The starting design was a 77-residue, three-helix minibinder modelled against the mammalian protein FAM33A.

Target: MEAEVDKLELMKNPVTLLKELSAIKSRYQTLHTRFKPIAVEQKETKGHICVILNKTMTMIQELQKLTDMELSPLTEEEKTAEKQLKSHMPDL

Starting binder: MSEEERRRLRRLIEEIERALARVRRAAGRGPSALAEATRGLAEAELRLLRAFPPEDSSVAIVQERQASLLFEIASSL

In silico complex, binder last:
């Protein structure tokens, strides 16, 4: 197919490769500008999930007090995950 | 993310908020009502996790842990 031959030629020719890399860099910069609102939306979505996780964590603590239960102990993986969520959630 | 996925995500989050409210109301209605509401909260959280698995594994681990604890509480009531 003609497109695959063109790709192989680009890889062999250093001047053409540098030109293609420059064009990719320019498109990447454009995509960052155009998709900045998408990145902000994804951060806000993670924030909403983090808020409900904190609310649920508080609810679990209230239920534990109400029922006087000893809950299953945290695994080491769960302890690490909980610490990460508790310490910093500005980007989550 | 598509607009349809955004609406689905918002609905799933709102379901968890409603489930939290149901648990609070059920606390004054007795252990059977509280167990049902608590199970509902666990199920709502799992629906979110399944539909939108987080890229951050720490978030996923906490979501799974919370659901497990809620089921444990509900089964004990």
């Amino acid at each position: 197919m003609e497109a695959e031959v063109d790709k192989l030629e680009l890889m062999k020719n250093p001047v053409t490769l540098l030109k293609e890399l420059s064009a990719i860099k320019s498109r990447y910069q454009t995509l960052h500008t155009r998709f900045k609102p998408i990145a902000v939306e994804q951060k806000e979505t993670k924030g909403h999930i983090c808020v409900i996780l904190n609310k649920t964590m508080t609810m679990i603590q209230e239920l534990q007090k109400l029922t006087d239960m000893e809950l299953s102990p945290l695994t080491e993986e769960e302890k690490t995950a909980e610490k990460q969520l508790k310490s910093h959630m500005p980007d989550l | 993310m598509s607009e349809e996925e955004r609406r689905r995500l918002r609905r799933l989050i709102e379901e968890i908020e409603r489930a939290l409210a149901r648990v609070r109301r059920a606390a004054g209605r007795g252990p059977s009502a509280l167990a049902e509401a608590t199970r509902g909260l666990a199920e709502a959280e799992l629906r979110l996790l399944r539909a939108f698995p987080p890229e951050d594994s720490s978030v996923a681990i906490v979501q799974e842990r919370q659901a497990s604890l809620l089921f444990e509480i509900a089964s004990s009531l």

Binder helix 1 ran along the target helix carrying I52, K55 and M59. Binder helix 3 covered target L53 and I60, the loop from M69 to L74, and the following helix around A81. Nothing here was measured: all structures and effects on binding were computed.

## Round 1: L20H/R65L

The predicted interaction with the target was essentially unaffected by L20H/R65L. Binder H20 kept the packing on target K55 and M59, reached I52 and hydrogen-bonded to T56. Binder L65 still touched target L74 and E78, but lost arginine's salt bridge and hydrogen bonds to the loop backbone. Gains and losses may have cancelled, and the start remained the current lead.

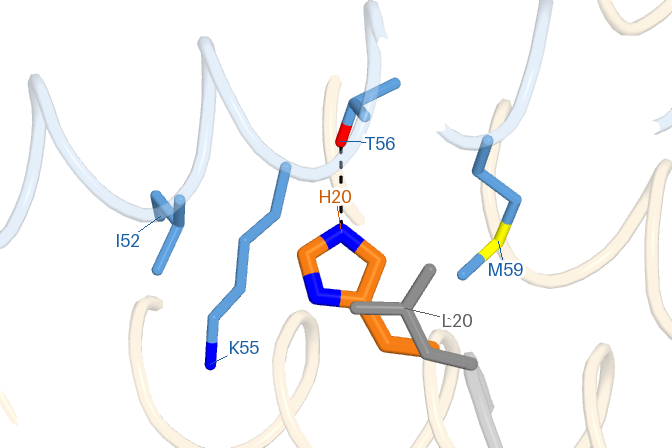
L20H beside target I52, K55, T56 and M59, with the old side chain gray, the new one orange and target residues blue. Throughout, dashed lines are the polar contacts of just the one model drawn; the text follows the consensus of the predictions, so the two can differ.

## Round 2: I16Y/E45W

The outcome of I16Y/E45W was a loss in predicted binding. Binder Y16 added hydrogen bonds to target T56, while W45 on helix 2 packed against target I52, L53 and T56, where glutamate had made little contact. Binder L9, E17 and Q66 each lost packing, so two large rings may have crowded one patch. The pair was dropped.

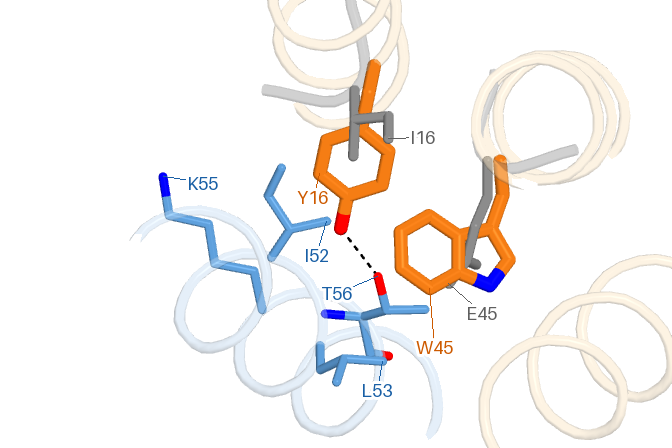
I16Y/E45W with target I52, L53, K55 and T56.

## Round 3: I61L/Q66L

In this binder, I61L/Q66L reduced predicted binding and was discarded. Binder L61 met the same target residues as isoleucine: E77, E78 and A81. Binder L66 gained target M57 but could not replace glutamine's hydrogen bond to the L53 backbone. Either that bond or the altered shape at 61 could have mattered.

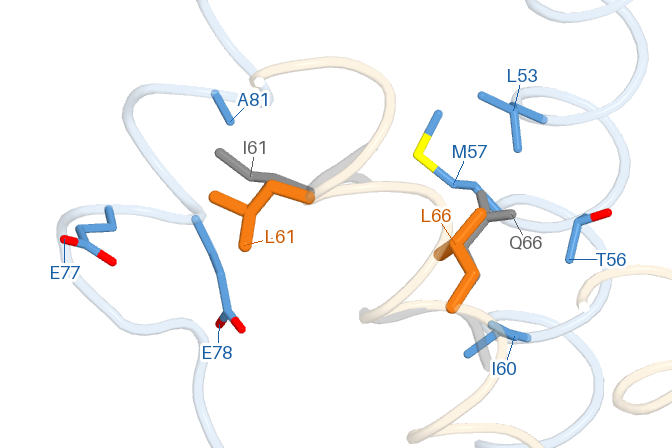
I61L/Q66L with target L53, T56, M57, I60, E77, E78 and A81.

## Round 4: V23Q/V62A

Under V23Q/V62A, the modelled interface became much weaker. Binder Q23 kept target M59 but lost L63, and binder A62 gave up most of valine's packing on target A81 and L85. Both mutations removed nonpolar contact, a plausible cause, and both valines stayed.

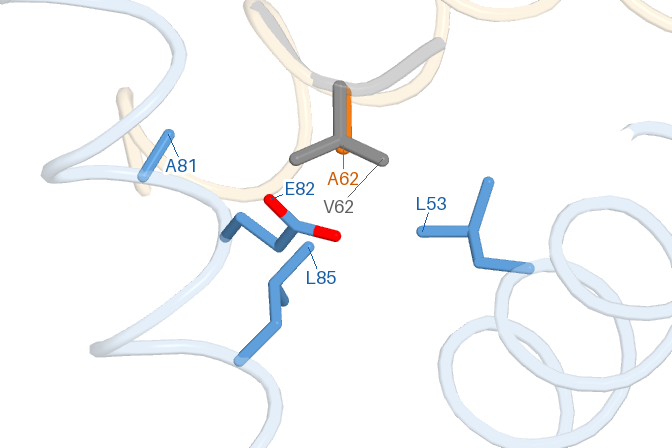
V62A with target L53, A81, E82 and L85.

## Round 5: S58K/Q66V

With S58K/Q66V, the predicted hold was neither tighter nor looser, so the current lead stood. Binder K58 traded a hydrogen bond to target Q84 for packing. Binder V66, like leucine earlier, gained target M57 and lost the L53 backbone bond. That bond therefore seemed dispensable, casting more suspicion on I61L in round 3.

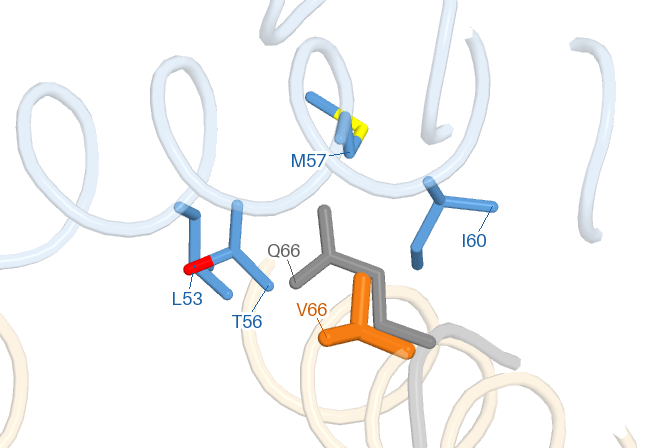
Q66V with target L53, T56, M57 and I60.

## Round 6: T38S/E72T

T38S/E72T came out neutral for predicted affinity and was not kept. Binder position 38 only grazed target L63 either way. The shorter binder T72 lost glutamate's hydrogen bonds to target S72 and most of its L71 packing. A new bond from binder R65 to target S72 may have compensated.

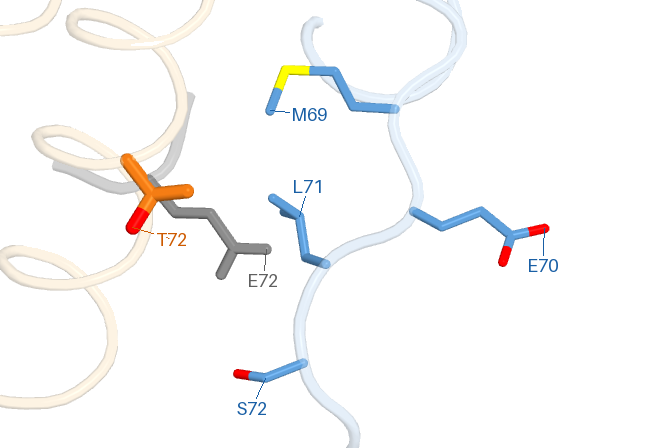
E72T with target M69, E70, L71 and S72.

## Round 7: S57G/V59I

The S57G/V59I variant was predicted to interact about as well as the current lead, which stayed. Binder position 57 had no persistent target contact before or after. Binder I59 reached target K46, but this added packing brought no evident benefit.

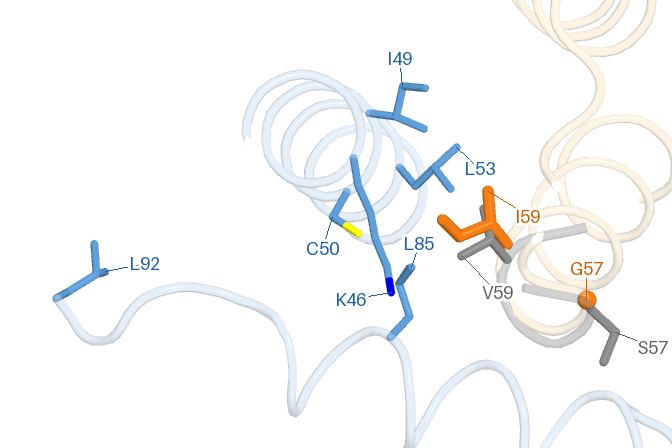
S57G/V59I with target K46, I49, C50, L53, L85 and L92.

## Round 8: I16Y/S76R

I16Y/S76R improved predicted engagement and became the current lead. Where isoleucine had only packed on target I52, binder Y16 also covered K55 and hydrogen-bonded to T56 and the I52 and T56 backbones. Tyrosine suits such a mixed surface, offering both a ring and a hydroxyl. Binder R76 kept target M69 and reached the E70 backbone. Tyrosine's success here pointed to W45, or the combination, as the trouble in round 2.

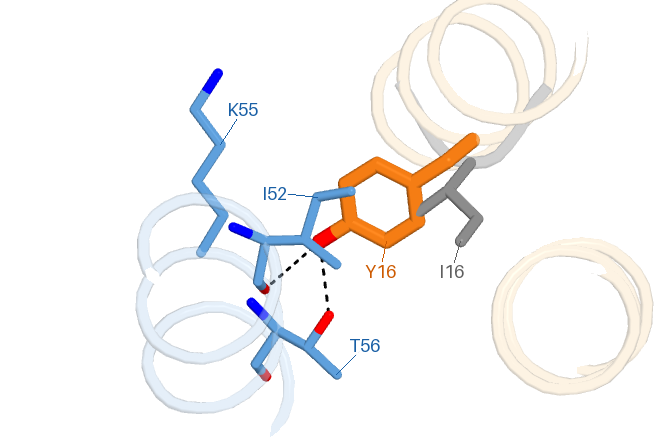
I16Y with target I52, K55 and T56.

## Round 9: A27H/E72I

A27H/E72I sharply reduced predicted binding and was dropped. Binder H27 pressed on target L66, which alanine had only brushed. Binder I72 lost steady contact with the target loop, and R76 lost its bond to target E70. Since threonine at 72 had been tolerated, losing glutamate's bonds was probably not the whole explanation.

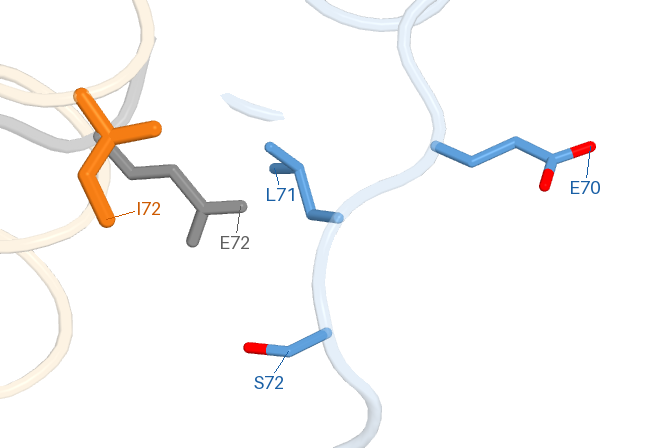
E72I with target E70, L71 and S72.

## Round 10: L48G/I73T

The modelled interface became far weaker under L48G/I73T, which was rejected. Binder G48 lost leucine's packing on target I49, and glycine can also destabilize a helix. The smaller, polar binder T73 kept target L63 but let go of M69 and L71. Either loss of hydrophobic contact could have been costly.

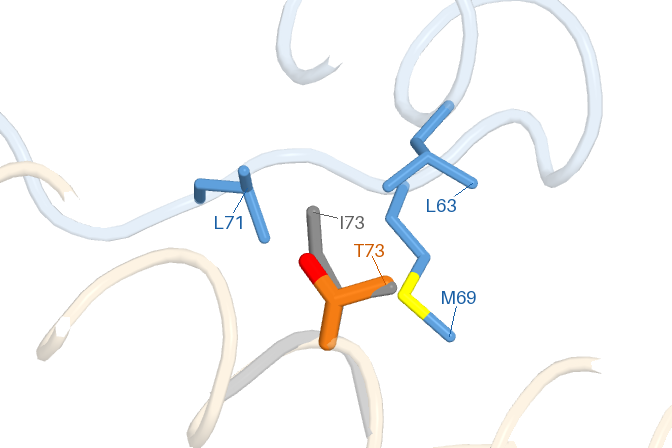
I73T with target L63, M69 and L71, the old binder overlaid on the new pose.

## Round 11: Y16L/I61A

Y16L/I61A loosened the predicted hold and was not kept. Binder L16 retained only target I52, with none of tyrosine's hydrogen bonds, and binder A61 just skimmed target E78. The pose shifted, and new helix 1 contacts with target E41, H48 and I49 apparently did not make up the deficit.

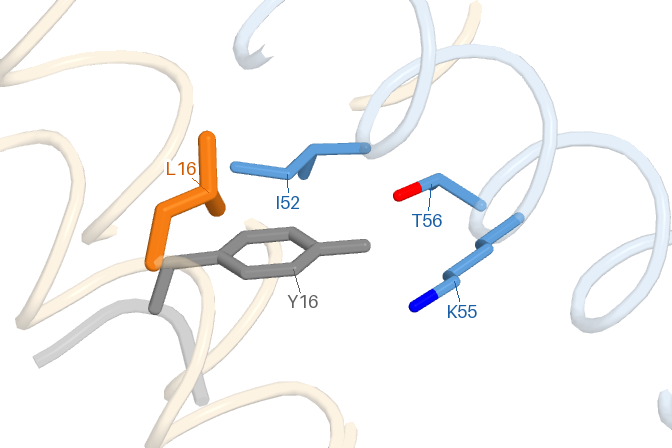
Y16L with target I52, K55 and T56.

## Round 12: E17D/L69S

E17D/L69S was predicted to enhance affinity and became the current lead. Binder D17 preserved the salt bridge to target K55, while binder S69 gave up most of leucine's packing on target I60 and L71. Elsewhere, binder L41 gained target M59 and binder E45 bonded to target T56. A smaller residue may have let the helices settle, but the contacts did not clearly explain the gain.

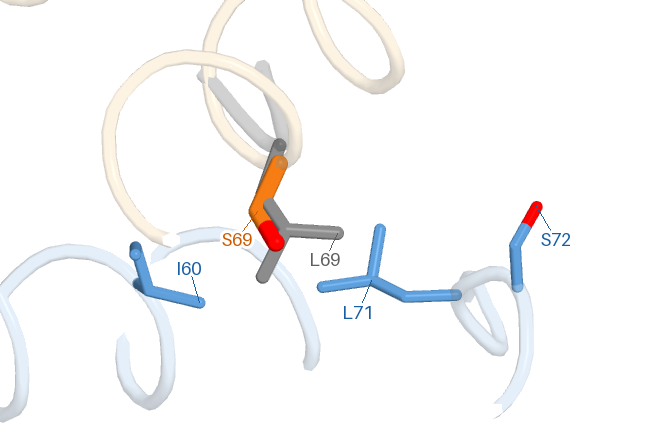
L69S with target I60, L71 and S72.

## Round 13: L20I/E45I

The predicted interaction benefited from L20I/E45I, making this the current lead. Binder I20 kept target M59 but lost K55. Binder I45 packed on target T56 without glutamate's hydrogen bond, and binder R6 gained a salt bridge to target E44. Isoleucine at 45 may have avoided both burying a charge and tryptophan's bulk, though neither mutation was tested alone.

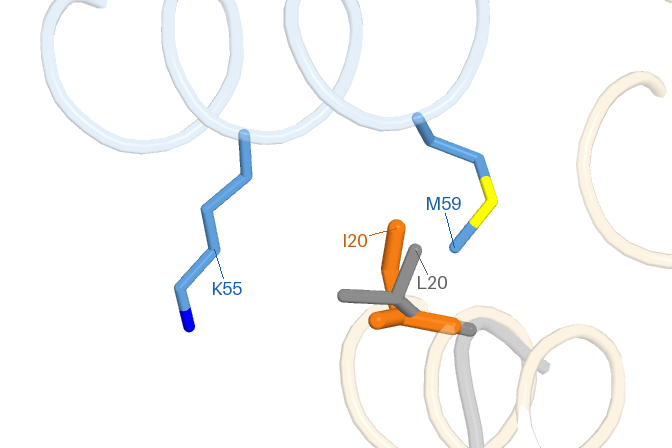
L20I with target K55 and M59.

## Round 14: Y16I/S58A

The result of Y16I/S58A was a predicted loss, and it was set aside. Binder I16 again touched only target I52, and binder I45 came off target T56. Binder A58 gained target L85 but lost the Q84 hydrogen bond. That bond had been expendable in round 5, so tyrosine's removal was the likelier cause.

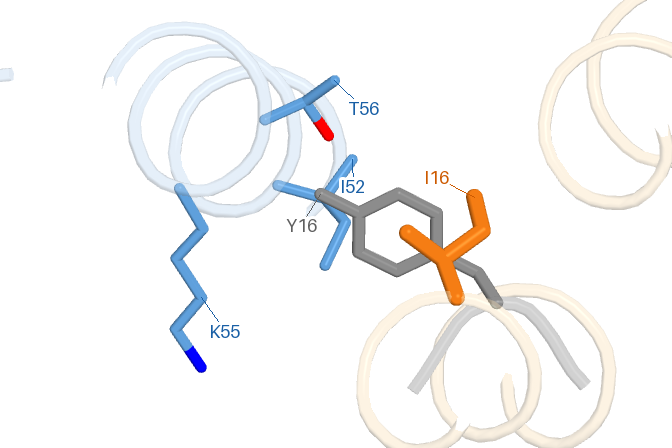
Y16I with target I52, K55 and T56.

## Round 15: I73L/L77V

I73L/L77V did not appreciably alter predicted binding, and the current lead stayed. Unlike threonine, binder L73 held target L63, M69 and L71, and it added Q64. The shorter binder V77 largely withdrew from target T67 and M69, suggesting some tolerance at the chain's end.

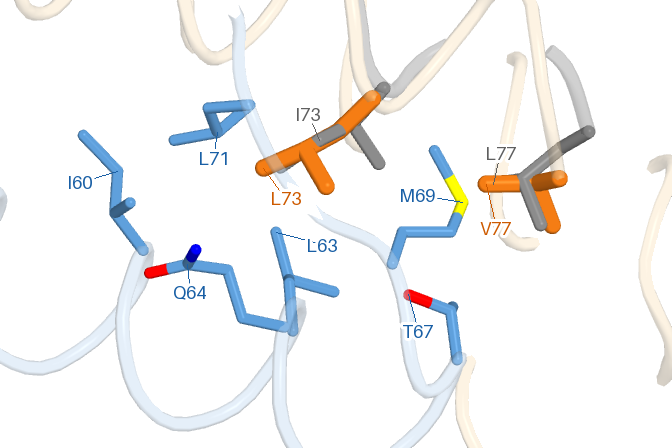
I73L/L77V with target I60, L63, Q64, T67, M69 and L71, the old binder overlaid on the new pose.

## Round 16: I61V/R65H

Under I61V/R65H, the computed interface weakened, so both were dropped. Binder V61 kept the same target neighbours with less bulk. Binder H65 swapped the salt bridge to target E78 for a hydrogen bond and lost the S72 and P73 backbone bonds. Leucine at 65 had been tolerated in round 1, so the smaller residue at 61 may have contributed.

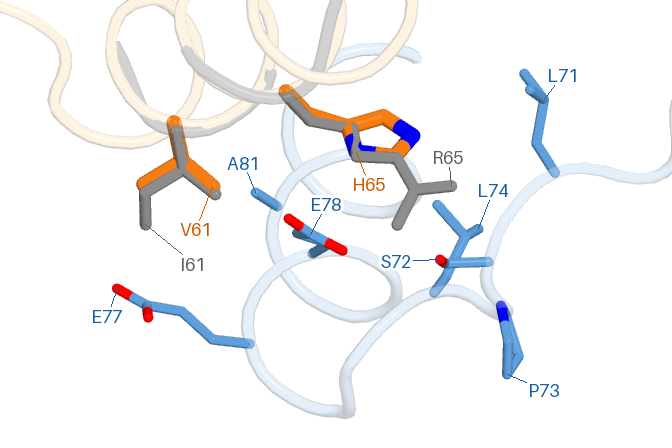
I61V/R65H with target L71, S72, P73, L74, E77, E78 and A81.

## Round 17: A27S/R76V

A27S/R76V left the predicted hold about the same and was not adopted. Binder S27, like alanine, only brushed target L66. Binder V76 kept target M69 but lost the E70 backbone bond, hinting that Y16 had contributed more than R76 in round 8.

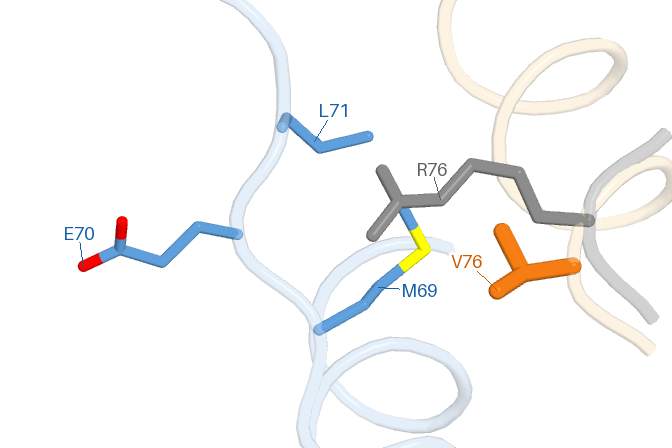
R76V with target M69, E70 and L71.

## The best design and the target's preferences

The best design came from round 13 and carried I16Y/E17D/L20I/E45I/L69S/S76R. It was predicted to bind far better than the start, with a confidently modelled interface.

Final binder: MSEEERRRLRRLIEEYDRAIARVRRAAGRGPSALAEATRGLAEAILRLLRAFPPEDSSVAIVQERQASSLFEIASRL

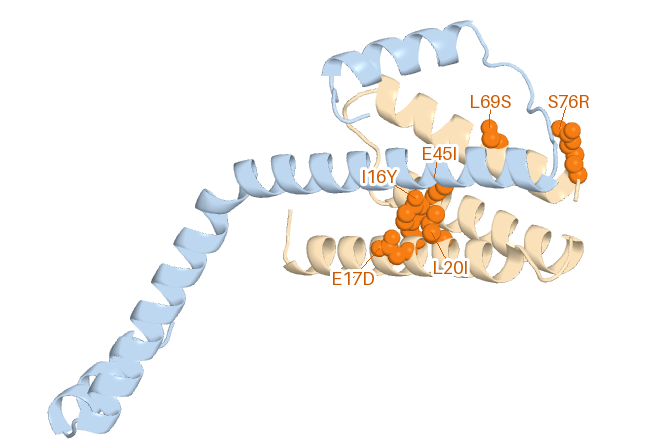
The final complex, with the target pale blue, the binder pale orange and side chains that differ from the start as orange spheres.

Mutations always came in pairs, so preferences at single positions were inferred. The predictions favored tyrosine at binder 16, combining packing on target I52 and K55 with hydrogen bonds around T56. They also favored a hydrophobic core: binder I20 and V23 on target M59, I45 on T56, V62 on A81 and L85, and isoleucine or leucine at binder 73 against target L63, M69 and L71. Binder I61 looked worth keeping, since every pair that changed it did worse.

Around that core, the favored design had an acid at binder 17 facing target K55, binder R6, R24 and R65 facing target glutamates, and a small serine at binder 69. Binder positions 57, 58, 59 and 76 appeared more permissive. The predictions argued against shrinking or adding polarity at binder 23, 48, 62 and 73, putting large rings at both 16 and 45, and combining histidine at 27 with isoleucine at 72.